# Reviewing substitutions in a minibinder against a nyctalopin-like protein

The target, a nyctalopin-like sequence from Coraciiformes: MCKCAPEEIIHCNRSGLRALPAEIAASTTSLNLSNNYLRILTTSTFRNLTFLHSLWLDGNNLTFLSPGTFHALSKLRELKDSI

The starting design, an 87-residue minibinder: LKFNSITLKGADDSDVEKVLEIIKDISSEGSKKSDKKLVKKIVKRLSELFGNDLSDVKAIEKKDKIKILLERKDSSYNIELKKDKNN

Co-folded model of the target and the binder:
């Protein structure tokens, strides 16, 4: 289950997610999706989260990342991913 | 040697995907390469990507991670590679 913290920080880590929840506020600046079951990211996945500075995707075993997946994230300053 | 994760700080959206591609490509070449050889290759590929915008590159090798610091004209780009346990 995702938990809100101060400064538009959302913790969705270890929440059993297979897709990004629809209820993530567009004002979110930090999104922790670590240790879920996200496998495919596309250009639509983060399209509305244009204020994101920080995005954690590690621990998901991502198998596909469409070119342009992060295109809308013009303010992105930190990305964590598994290798 | 294998890495568990990568953290990119100071990224802009067009560089993030290219940097991820470079790191993942080099990491997939196998776990038998030394830390020194992998770091050297990563630094080379990143220097080619940023070209004349890059004023300095430093690699800091630690027990559990490797930090690569890219100094650009107006900014710094920080890459942290978390090592797999005890290869």
């Amino acid at each position: 289950m995702c938990k809100c913290a101060p400064e538009e920080i959302i913790h969705c880590n270890r929440s059993g997610l297979r897709a990004l929840p629809a209820e993530i506020a567009a004002s979110t600046t930090s999104l922790n999706l670590s240790n879920n079951y996200l496998r495919i990211l596309t250009t639509s996945t983060f399209r509305n989260l244009t204020f994101l500075h920080s995005l954690w995707l590690d621990g998901n075993n991502l198998t596909f990342l469409s070119p342009g997946t992060f295109h809308a994230l013009s303010k992105l300053r930190e990305l964590k991913d598994s290798i | 040697l294998k890495f568990n994760s990568i953290t990119l700080k100071g990224a802009d959206d067009s560089d993030v995907e290219k940097v991820l591609e470079i790191i993942k490509d080099i990491s997939s070449e196998g776990s038998k390469k030394s830390d020194k050889k992998l770091v050297k290759k990563i630094v080379k590929r990143l220097s080619e990507l940023f070209g004349n915008d890059l004023s300095d590159v430093k690699a800091i090798e630690k027990k559990d991670k490797i930090k690569i610091l890219l100094e650009r004209k107006d900014s710094s780009y920080n890459i942290e590679l978390k090592k797999d346990k005890n290869n």

The site comprises a short target strand, Glu78 to Ser82, the flanking Arg77 and Ile83, and a loop region running from Leu65 to Leu76. The binder lays its first strand alongside the target's, with Asn4, Ile6, Leu8 and Gly10 making backbone hydrogen bonds to target Ile83, Asp81, Leu79 and Arg77, respectively. Its first helix meets target Phe70, Leu79 and the loop backbone. Binder Lys9 and Lys24 form salt bridges with target Glu78 and Asp81.

All structures and binding changes here are computed, and none has been checked by measurement. Each step modifies the incumbent, the best design up to that point, and is judged against it.

## Step 1: Ser27→Lys

Ser27→Lys is expected to hurt. In the binder's first helix, the serine only grazes target Ile83; with lysine, the complex has no reliably predicted arrangement. A long, charged side chain may be awkward beside that hydrophobic residue, but there are no new contacts to confirm this. Ser27 stays.

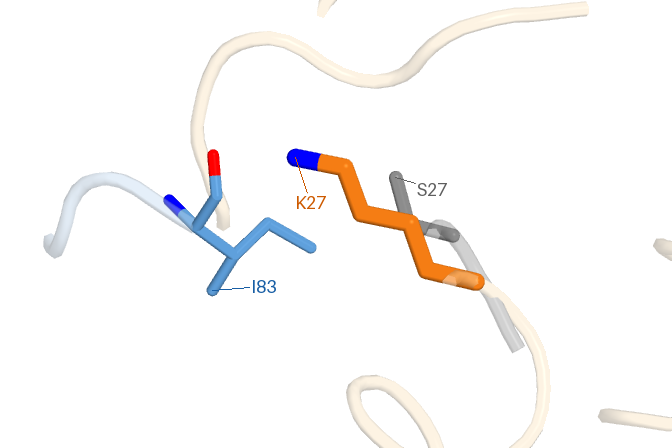
Ser27→Lys beside target Ile83, with the old side chain gray, the new one orange and target residues blue. The close-ups each come from a single predicted structure, whose polar contacts are dashed; the text goes by what most predictions agree on, which may be fewer bonds.

## Step 2: Ala11→Met and Ile23→Leu

Together, Ala11→Met and Ile23→Leu are predicted to make little difference. Binder loop position 11 only brushes target Leu76 and Arg77 with either side chain, while helix position 23 loses its faint contact with target Ile83. Binder Ser5, Lys24 and Ser27 gain contacts, but Asn4 loses its backbone bond and Ile6 its packing on target Asp81. These shifts may cancel. Neither substitution is kept.

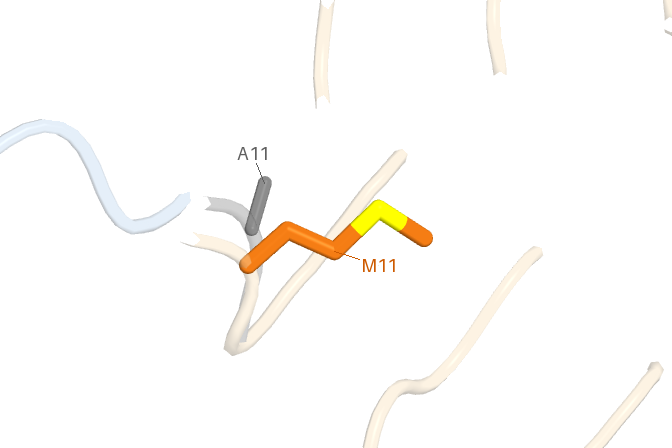
Ala11→Met, with no target residue near enough to draw.

## Step 3: Gly10→Ala and Leu81→Trp

Combining Gly10→Ala with Leu81→Trp gives a predicted loss. In the incumbent, Gly10 on the binder's first strand bonds to the backbone of target Arg77, and Leu81 on its fourth strand lightly touches target Ile83. The variant cannot be placed on the target with confidence. The bulky tryptophan could disturb the binder's packing, though the two effects cannot be separated. Both are dropped.

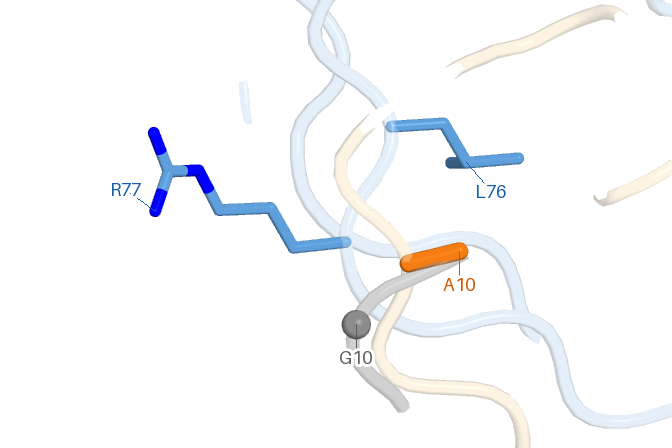
Gly10→Ala with target Leu76 and Arg77.

## Step 4: Lys9→Arg and Asp84→Asn

Lys9→Arg with Asp84→Asn is expected to help. On the binder's first strand, arginine packs against target Glu78 and forms a salt bridge with it, just as lysine does. Binder loop position 84 has no lasting target contact in either form. Arginine's broad guanidinium group may pair better with the carboxylate, or removing a negative charge may matter; the contacts do not decide it. The pair enters the incumbent.

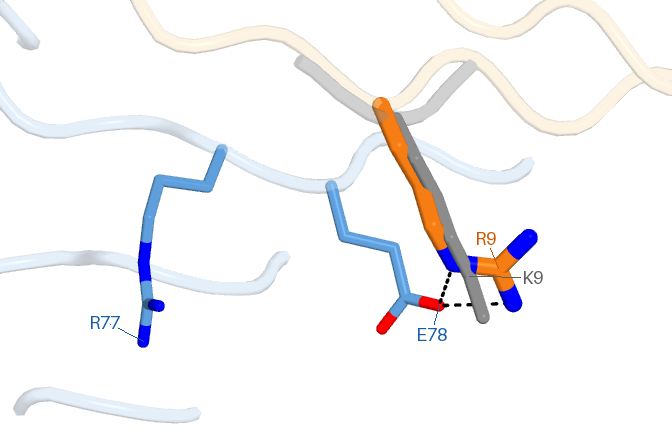
Lys9→Arg with target Arg77 and Glu78.

## Step 5: Ile6→Val and Glu17→Gln

A predicted gain follows from Ile6→Val and Glu17→Gln. Valine preserves the binder strand's backbone bond to target Asp81 and its packing on Asp81 and Ile83. In the helix, Glu17 bonds to the backbone of target Gly68, Thr69 and Phe70, whereas glutamine bonds to that of Leu65, Ser66 and Gly68, still resting on Phe70 but no longer on Pro67 or Gly68. Binder Leu20 also shifts from target Leu79 to Asp81.

An amide can donate hydrogen bonds as well as accept them, which plausibly suits a loop offering backbone carbonyls. Neither substitution is tested alone, and both are carried forward.

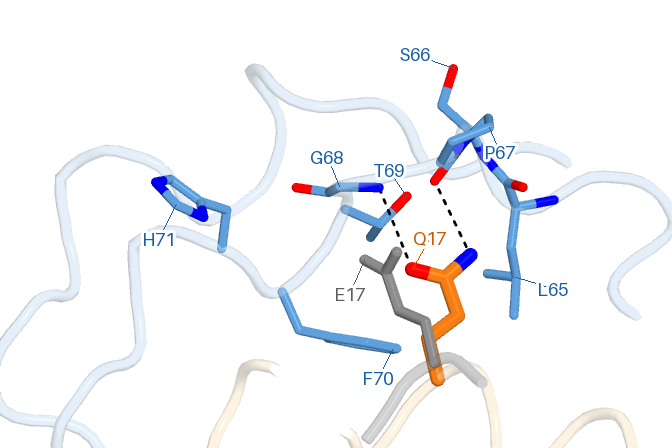
Glu17→Gln against the target loop from Leu65 to His71.

## Step 6: Gly10→Thr

On its own, Gly10→Thr is predicted to be helpful. The backbone bond to target Arg77 persists. Binder Lys24 gains a hydrogen bond to the backbone of target Ser82, while Val16 loses its packing on target Phe70 and Leu79. Those changes offer no clear explanation, but β-branched threonine favors strand geometry and may steady this end of the pairing. Thr10 is adopted.

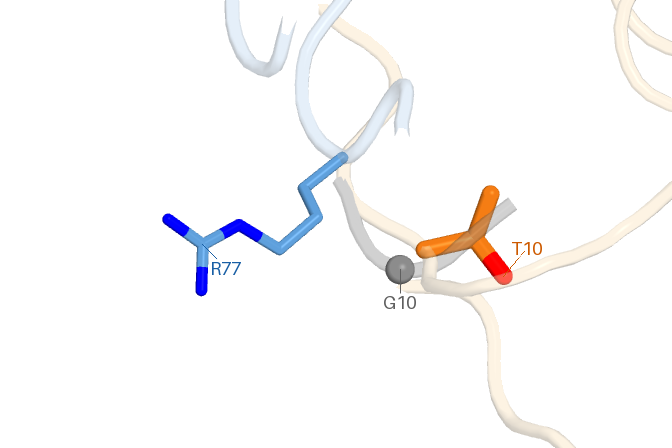
Gly10→Thr beside target Arg77.

## Step 7: Val6→His and Leu81→Met

Val6→His together with Leu81→Met is expected to hurt badly. Binder Val6 bonds to the backbone of target Asp81 and packs on Asp81 and Ile83, with binder Leu81 just reaching Ile83 from the fourth strand. No dependable complex emerges for the variant. A polar ring may fit poorly where a compact aliphatic group sits, although methionine could share the blame. The incumbent stands.

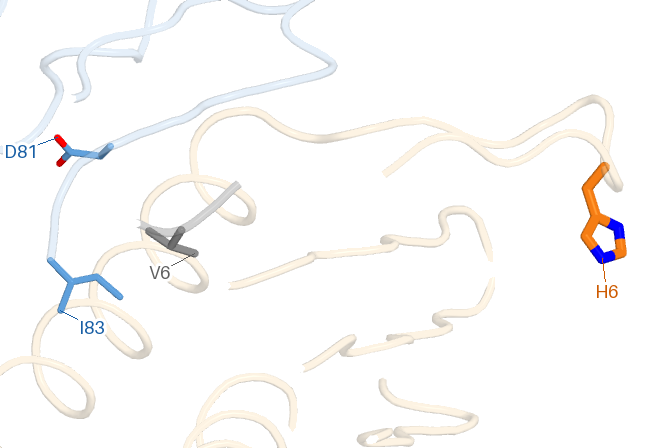
Val6→His near target Asp81 and Ile83, with the variant laid onto the earlier design's pose.

## Step 8: Leu8→Ile

Leu8→Ile is predicted to be harmless, though no improvement. Both residues make the same backbone bond from the binder's first strand to target Leu79. They match in size and greasiness, so the position apparently tolerates a change in branching. Leu8 remains.

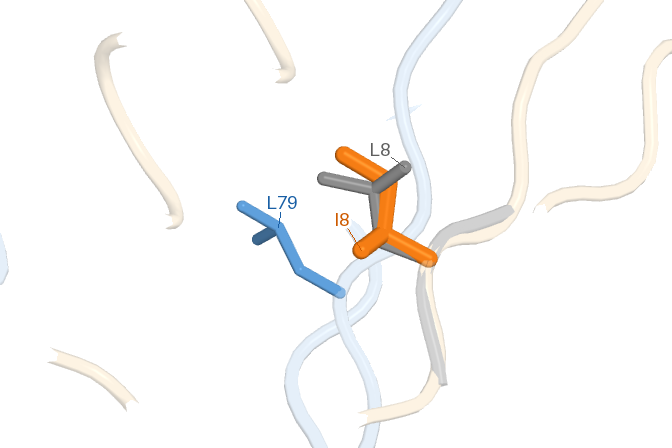
Leu8→Ile beside target Leu79.

## Step 9: Leu20→Tyr

Leu20→Tyr brings a large predicted loss. From the binder's first helix, leucine packs on target Leu79 and Asp81. Tyrosine keeps these contacts, reaches target Leu65 and hydrogen-bonds to Asp81. However, binder Lys24 loses its packing on Asp81 and its bond to the backbone of target Ser82. The ring may be crowding out a useful neighbor, which would explain why touching more of the target does not pay. It is rejected.

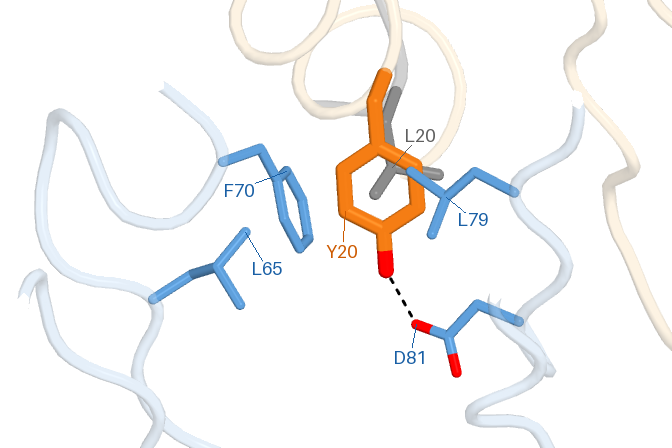
Leu20→Tyr among target Leu65, Phe70, Leu79 and Asp81.

## Step 10: Asn4→Lys and Ser5→Pro

The pairing of Asn4→Lys and Ser5→Pro is predicted to be very harmful. At the start of the binder's first strand, Asn4 bonds to the backbone of target Ile83, and Ser5 skims target Lys80 to Ile83. The variant's position on the target becomes uncertain. Proline lacks a backbone NH and fits poorly in strands, making it the likelier cause, though lysine is not cleared. Neither is retained.

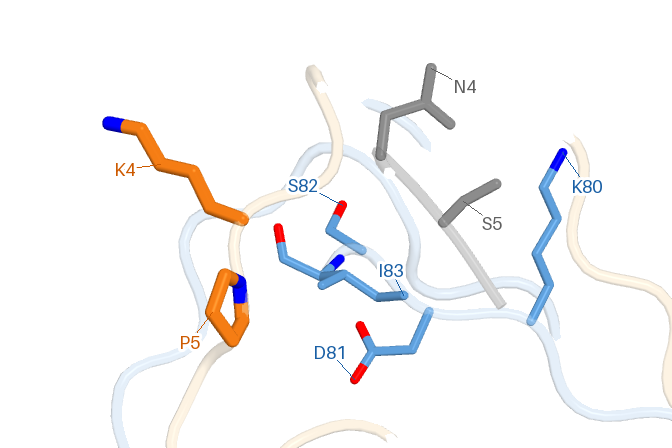
Asn4→Lys and Ser5→Pro along target Lys80 to Ile83, with the variant laid onto the earlier design's pose.

## Step 11: Asp13→Ala

Asp13→Ala yields a predicted gain. In the binder loop leading into the first helix, aspartate makes no stable target contact, whereas alanine packs on target Leu76. Binder Val16 also recovers its packing on target Phe70 and Leu79. Exchanging a carboxylate for a methyl group probably lets this end of the binder settle against the hydrophobic patch. Ala13 joins the incumbent.

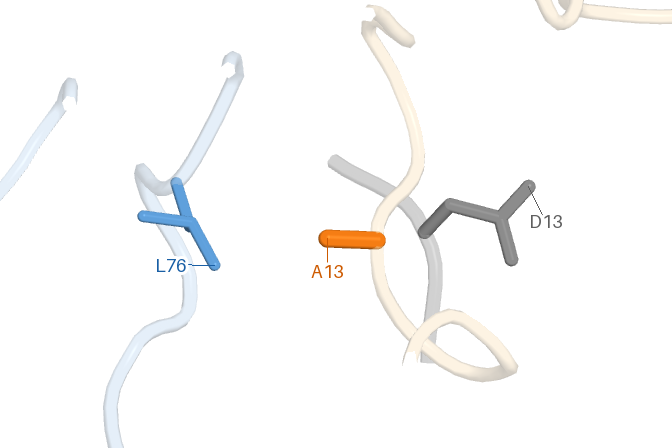
Asp13→Ala next to target Leu76.

## Step 12: Leu8→Arg and Val16→Tyr

With Leu8→Arg and Val16→Tyr, the predicted loss is severe. Leu8 on the binder's strand pairs with target Leu79, and Val16 on its helix packs on target Phe70 and Leu79; the variant has no trustworthy bound model. Placing a charge near this nonpolar surface could be costly, as could forcing in an aromatic ring. Both are discarded.

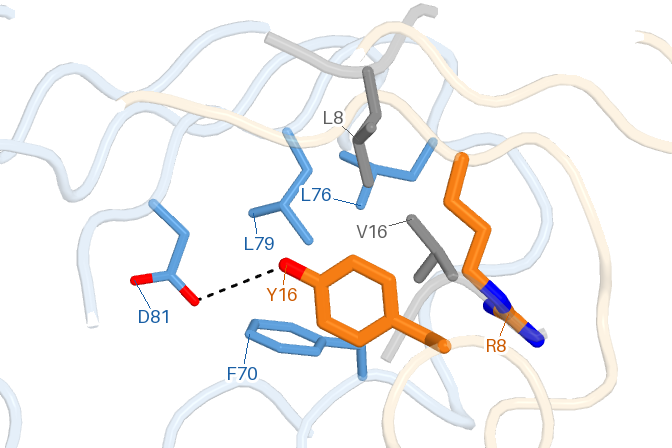
Val16→Tyr and Leu8→Arg with target Phe70, Leu76, Leu79 and Asp81.

## Step 13: Gln17→Val and Lys24→Tyr

Gln17→Val plus Lys24→Tyr is expected to hurt greatly. Both lie in the binder's first helix. Valine still packs on target Phe70 but cannot make glutamine's hydrogen bonds to the loop backbone. Tyrosine spreads over target Leu65, Phe70, Leu79, Asp81 and Ile83, replacing lysine's salt bridge to Asp81 with a hydrogen bond.

Binder Thr10, Ala13 and Val16 gain contacts, while Val6 and Thr7 lose their packing on the target. The added surface seems a poor trade for the polar anchors, though the cost cannot be divided between them. Gln17 and Lys24 stay.

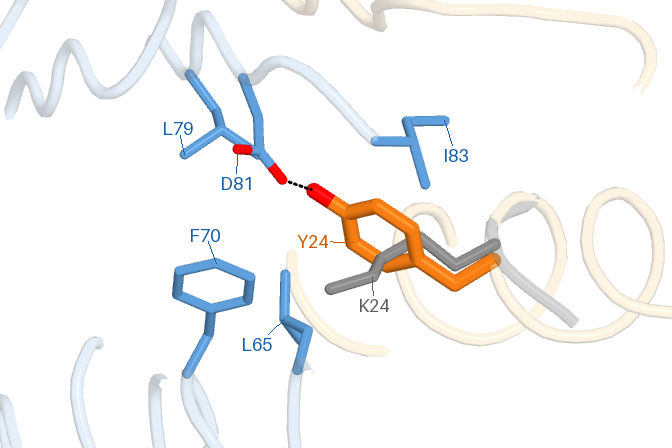
Lys24→Tyr among target Leu65, Phe70, Leu79, Asp81 and Ile83, with the old binder laid onto the new pose.

## Step 14: Ala11→Asp and Val16→Ile

Ala11→Asp alongside Val16→Ile is predicted to be helpful. Binder loop position 11 has no persistent target contact before or after. In the helix, isoleucine keeps valine's packing on target Phe70 and Leu79 and extends to Leu76. Binder Leu81 now packs on target Ile83 as well. One extra carbon filling the hydrophobic patch is a plausible reason, but the aspartate may contribute. Both go into the incumbent.

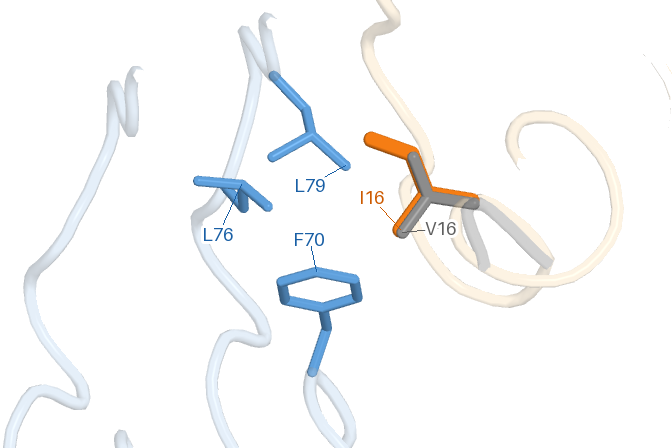
Val16→Ile against target Phe70, Leu76 and Leu79.

## Step 15: Thr7→Ser and Ala13→Asp

Thr7→Ser and Ala13→Asp add up to a predicted loss. On the binder's strand, threonine packs on target Glu78, while serine only skirts Glu78, Leu79 and Lys80. In the loop, aspartate keeps alanine's contact with target Leu76 and adds Ser74. A charge beside Leu76 again looks unfavorable, consistent with step 11, and losing threonine's methyl group may add to the cost. The pair is set aside.

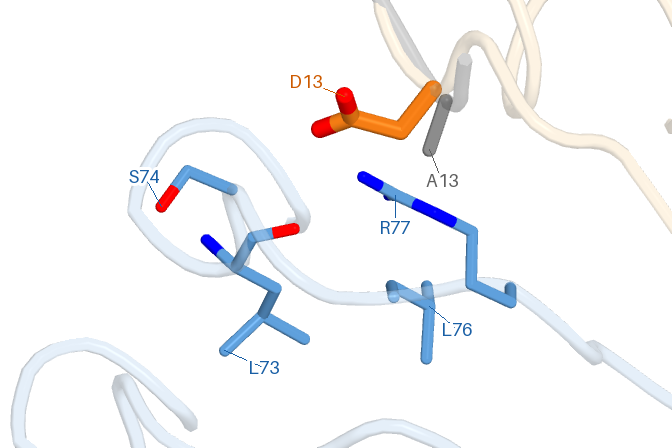
Ala13→Asp with target Leu73, Ser74, Leu76 and Arg77.

## Step 16: Val6→Ala and Thr10→Ser

Making both Val6→Ala and Thr10→Ser is predicted to be harmful. These binder strand positions keep their backbone bonds to target Asp81 and Arg77, but alanine packs only on Ile83, giving up Asp81. Binder Lys24 and Leu81 also lose packing, although Ile23 gains contact with target Ile83 and Lys24 bonds to the backbone of target Ser82. Each substitution removes a β-branch, so the strand may be less firmly shaped. Val6 and Thr10 remain.

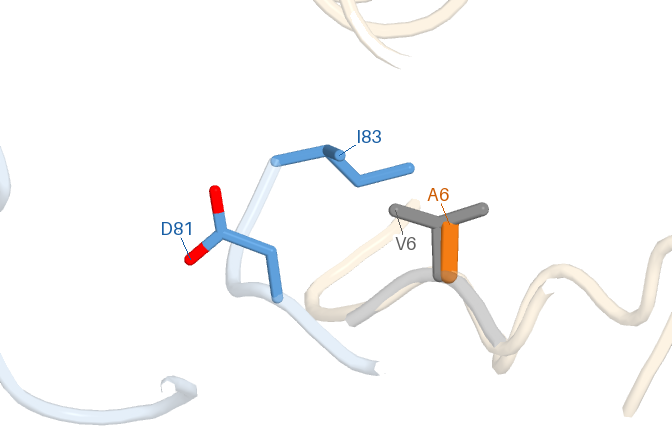
Val6→Ala beside target Asp81 and Ile83.

## Step 17: Asn4→Glu

Asn4→Glu is expected to leave binding about the same. Glutamate makes the same backbone bond from the binder's first strand to target Ile83, an interaction that needs no particular side chain. The incumbent keeps Asn4.

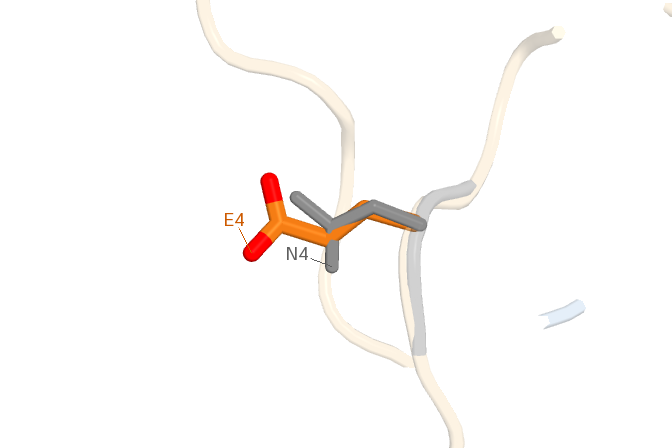
Asn4→Glu, with no target residue close enough to be shown.

## The resulting design

The best design overall is the one from step 14: LKFNSVTLRTDDASDIQKVLEIIKDISSEGSKKSDKKLVKKIVKRLSELFGNDLSDVKAIEKKDKIKILLERKDSSYNIELKKNKNN

It carries Ile6→Val, Lys9→Arg, Gly10→Thr, Ala11→Asp, Asp13→Ala, Val16→Ile, Glu17→Gln and Asp84→Asn. Its interface is modelled with confidence, and it represents a large predicted gain over the start.

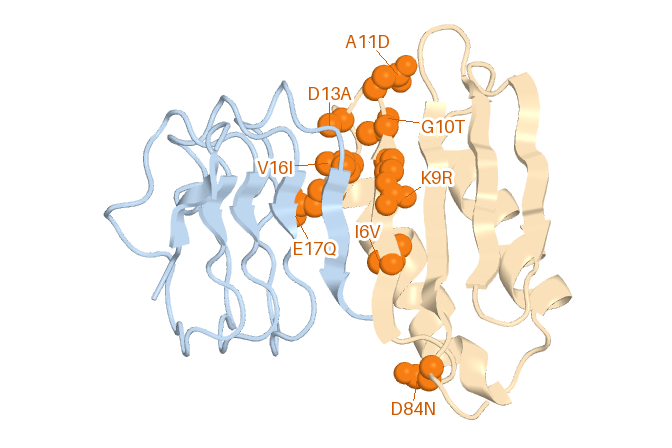
The whole final complex, with the target pale blue, the binder pale orange and side chains that differ from the start as orange spheres.

## What this target wants from a binder

The predictions favor an unbroken strand pairing, with binder positions 4, 6, 8 and 10 bonded to the backbone of target Ile83, Asp81, Leu79 and Arg77. Threonine is preferred at 10, and the best design also has β-branched residues at 6 and 7. Position 8 accepts leucine or isoleucine, and position 4 asparagine or glutamate.

Over target Phe70, Leu76 and Leu79, they favor modest nonpolar side chains, namely binder Ala13 and Ile16. Around that patch sit the polar anchors: binder Gln17 for the target's loop backbone, Arg9 for target Glu78 and Lys24 for target Asp81. Support for these rests on paired substitutions, so their individual worth is less certain.

The clearest things to avoid, each tested alone, are tyrosine at binder position 20, lysine at 27 and aspartate at 13. Paired substitutions also caution against proline in the pairing strand, histidine at 6, arginine at 8, tyrosine at 16 or 24, and replacing binder Leu81. Throughout, the predictions favor a close fit that preserves the backbone bonds and salt bridges over large rings that simply cover more of the target.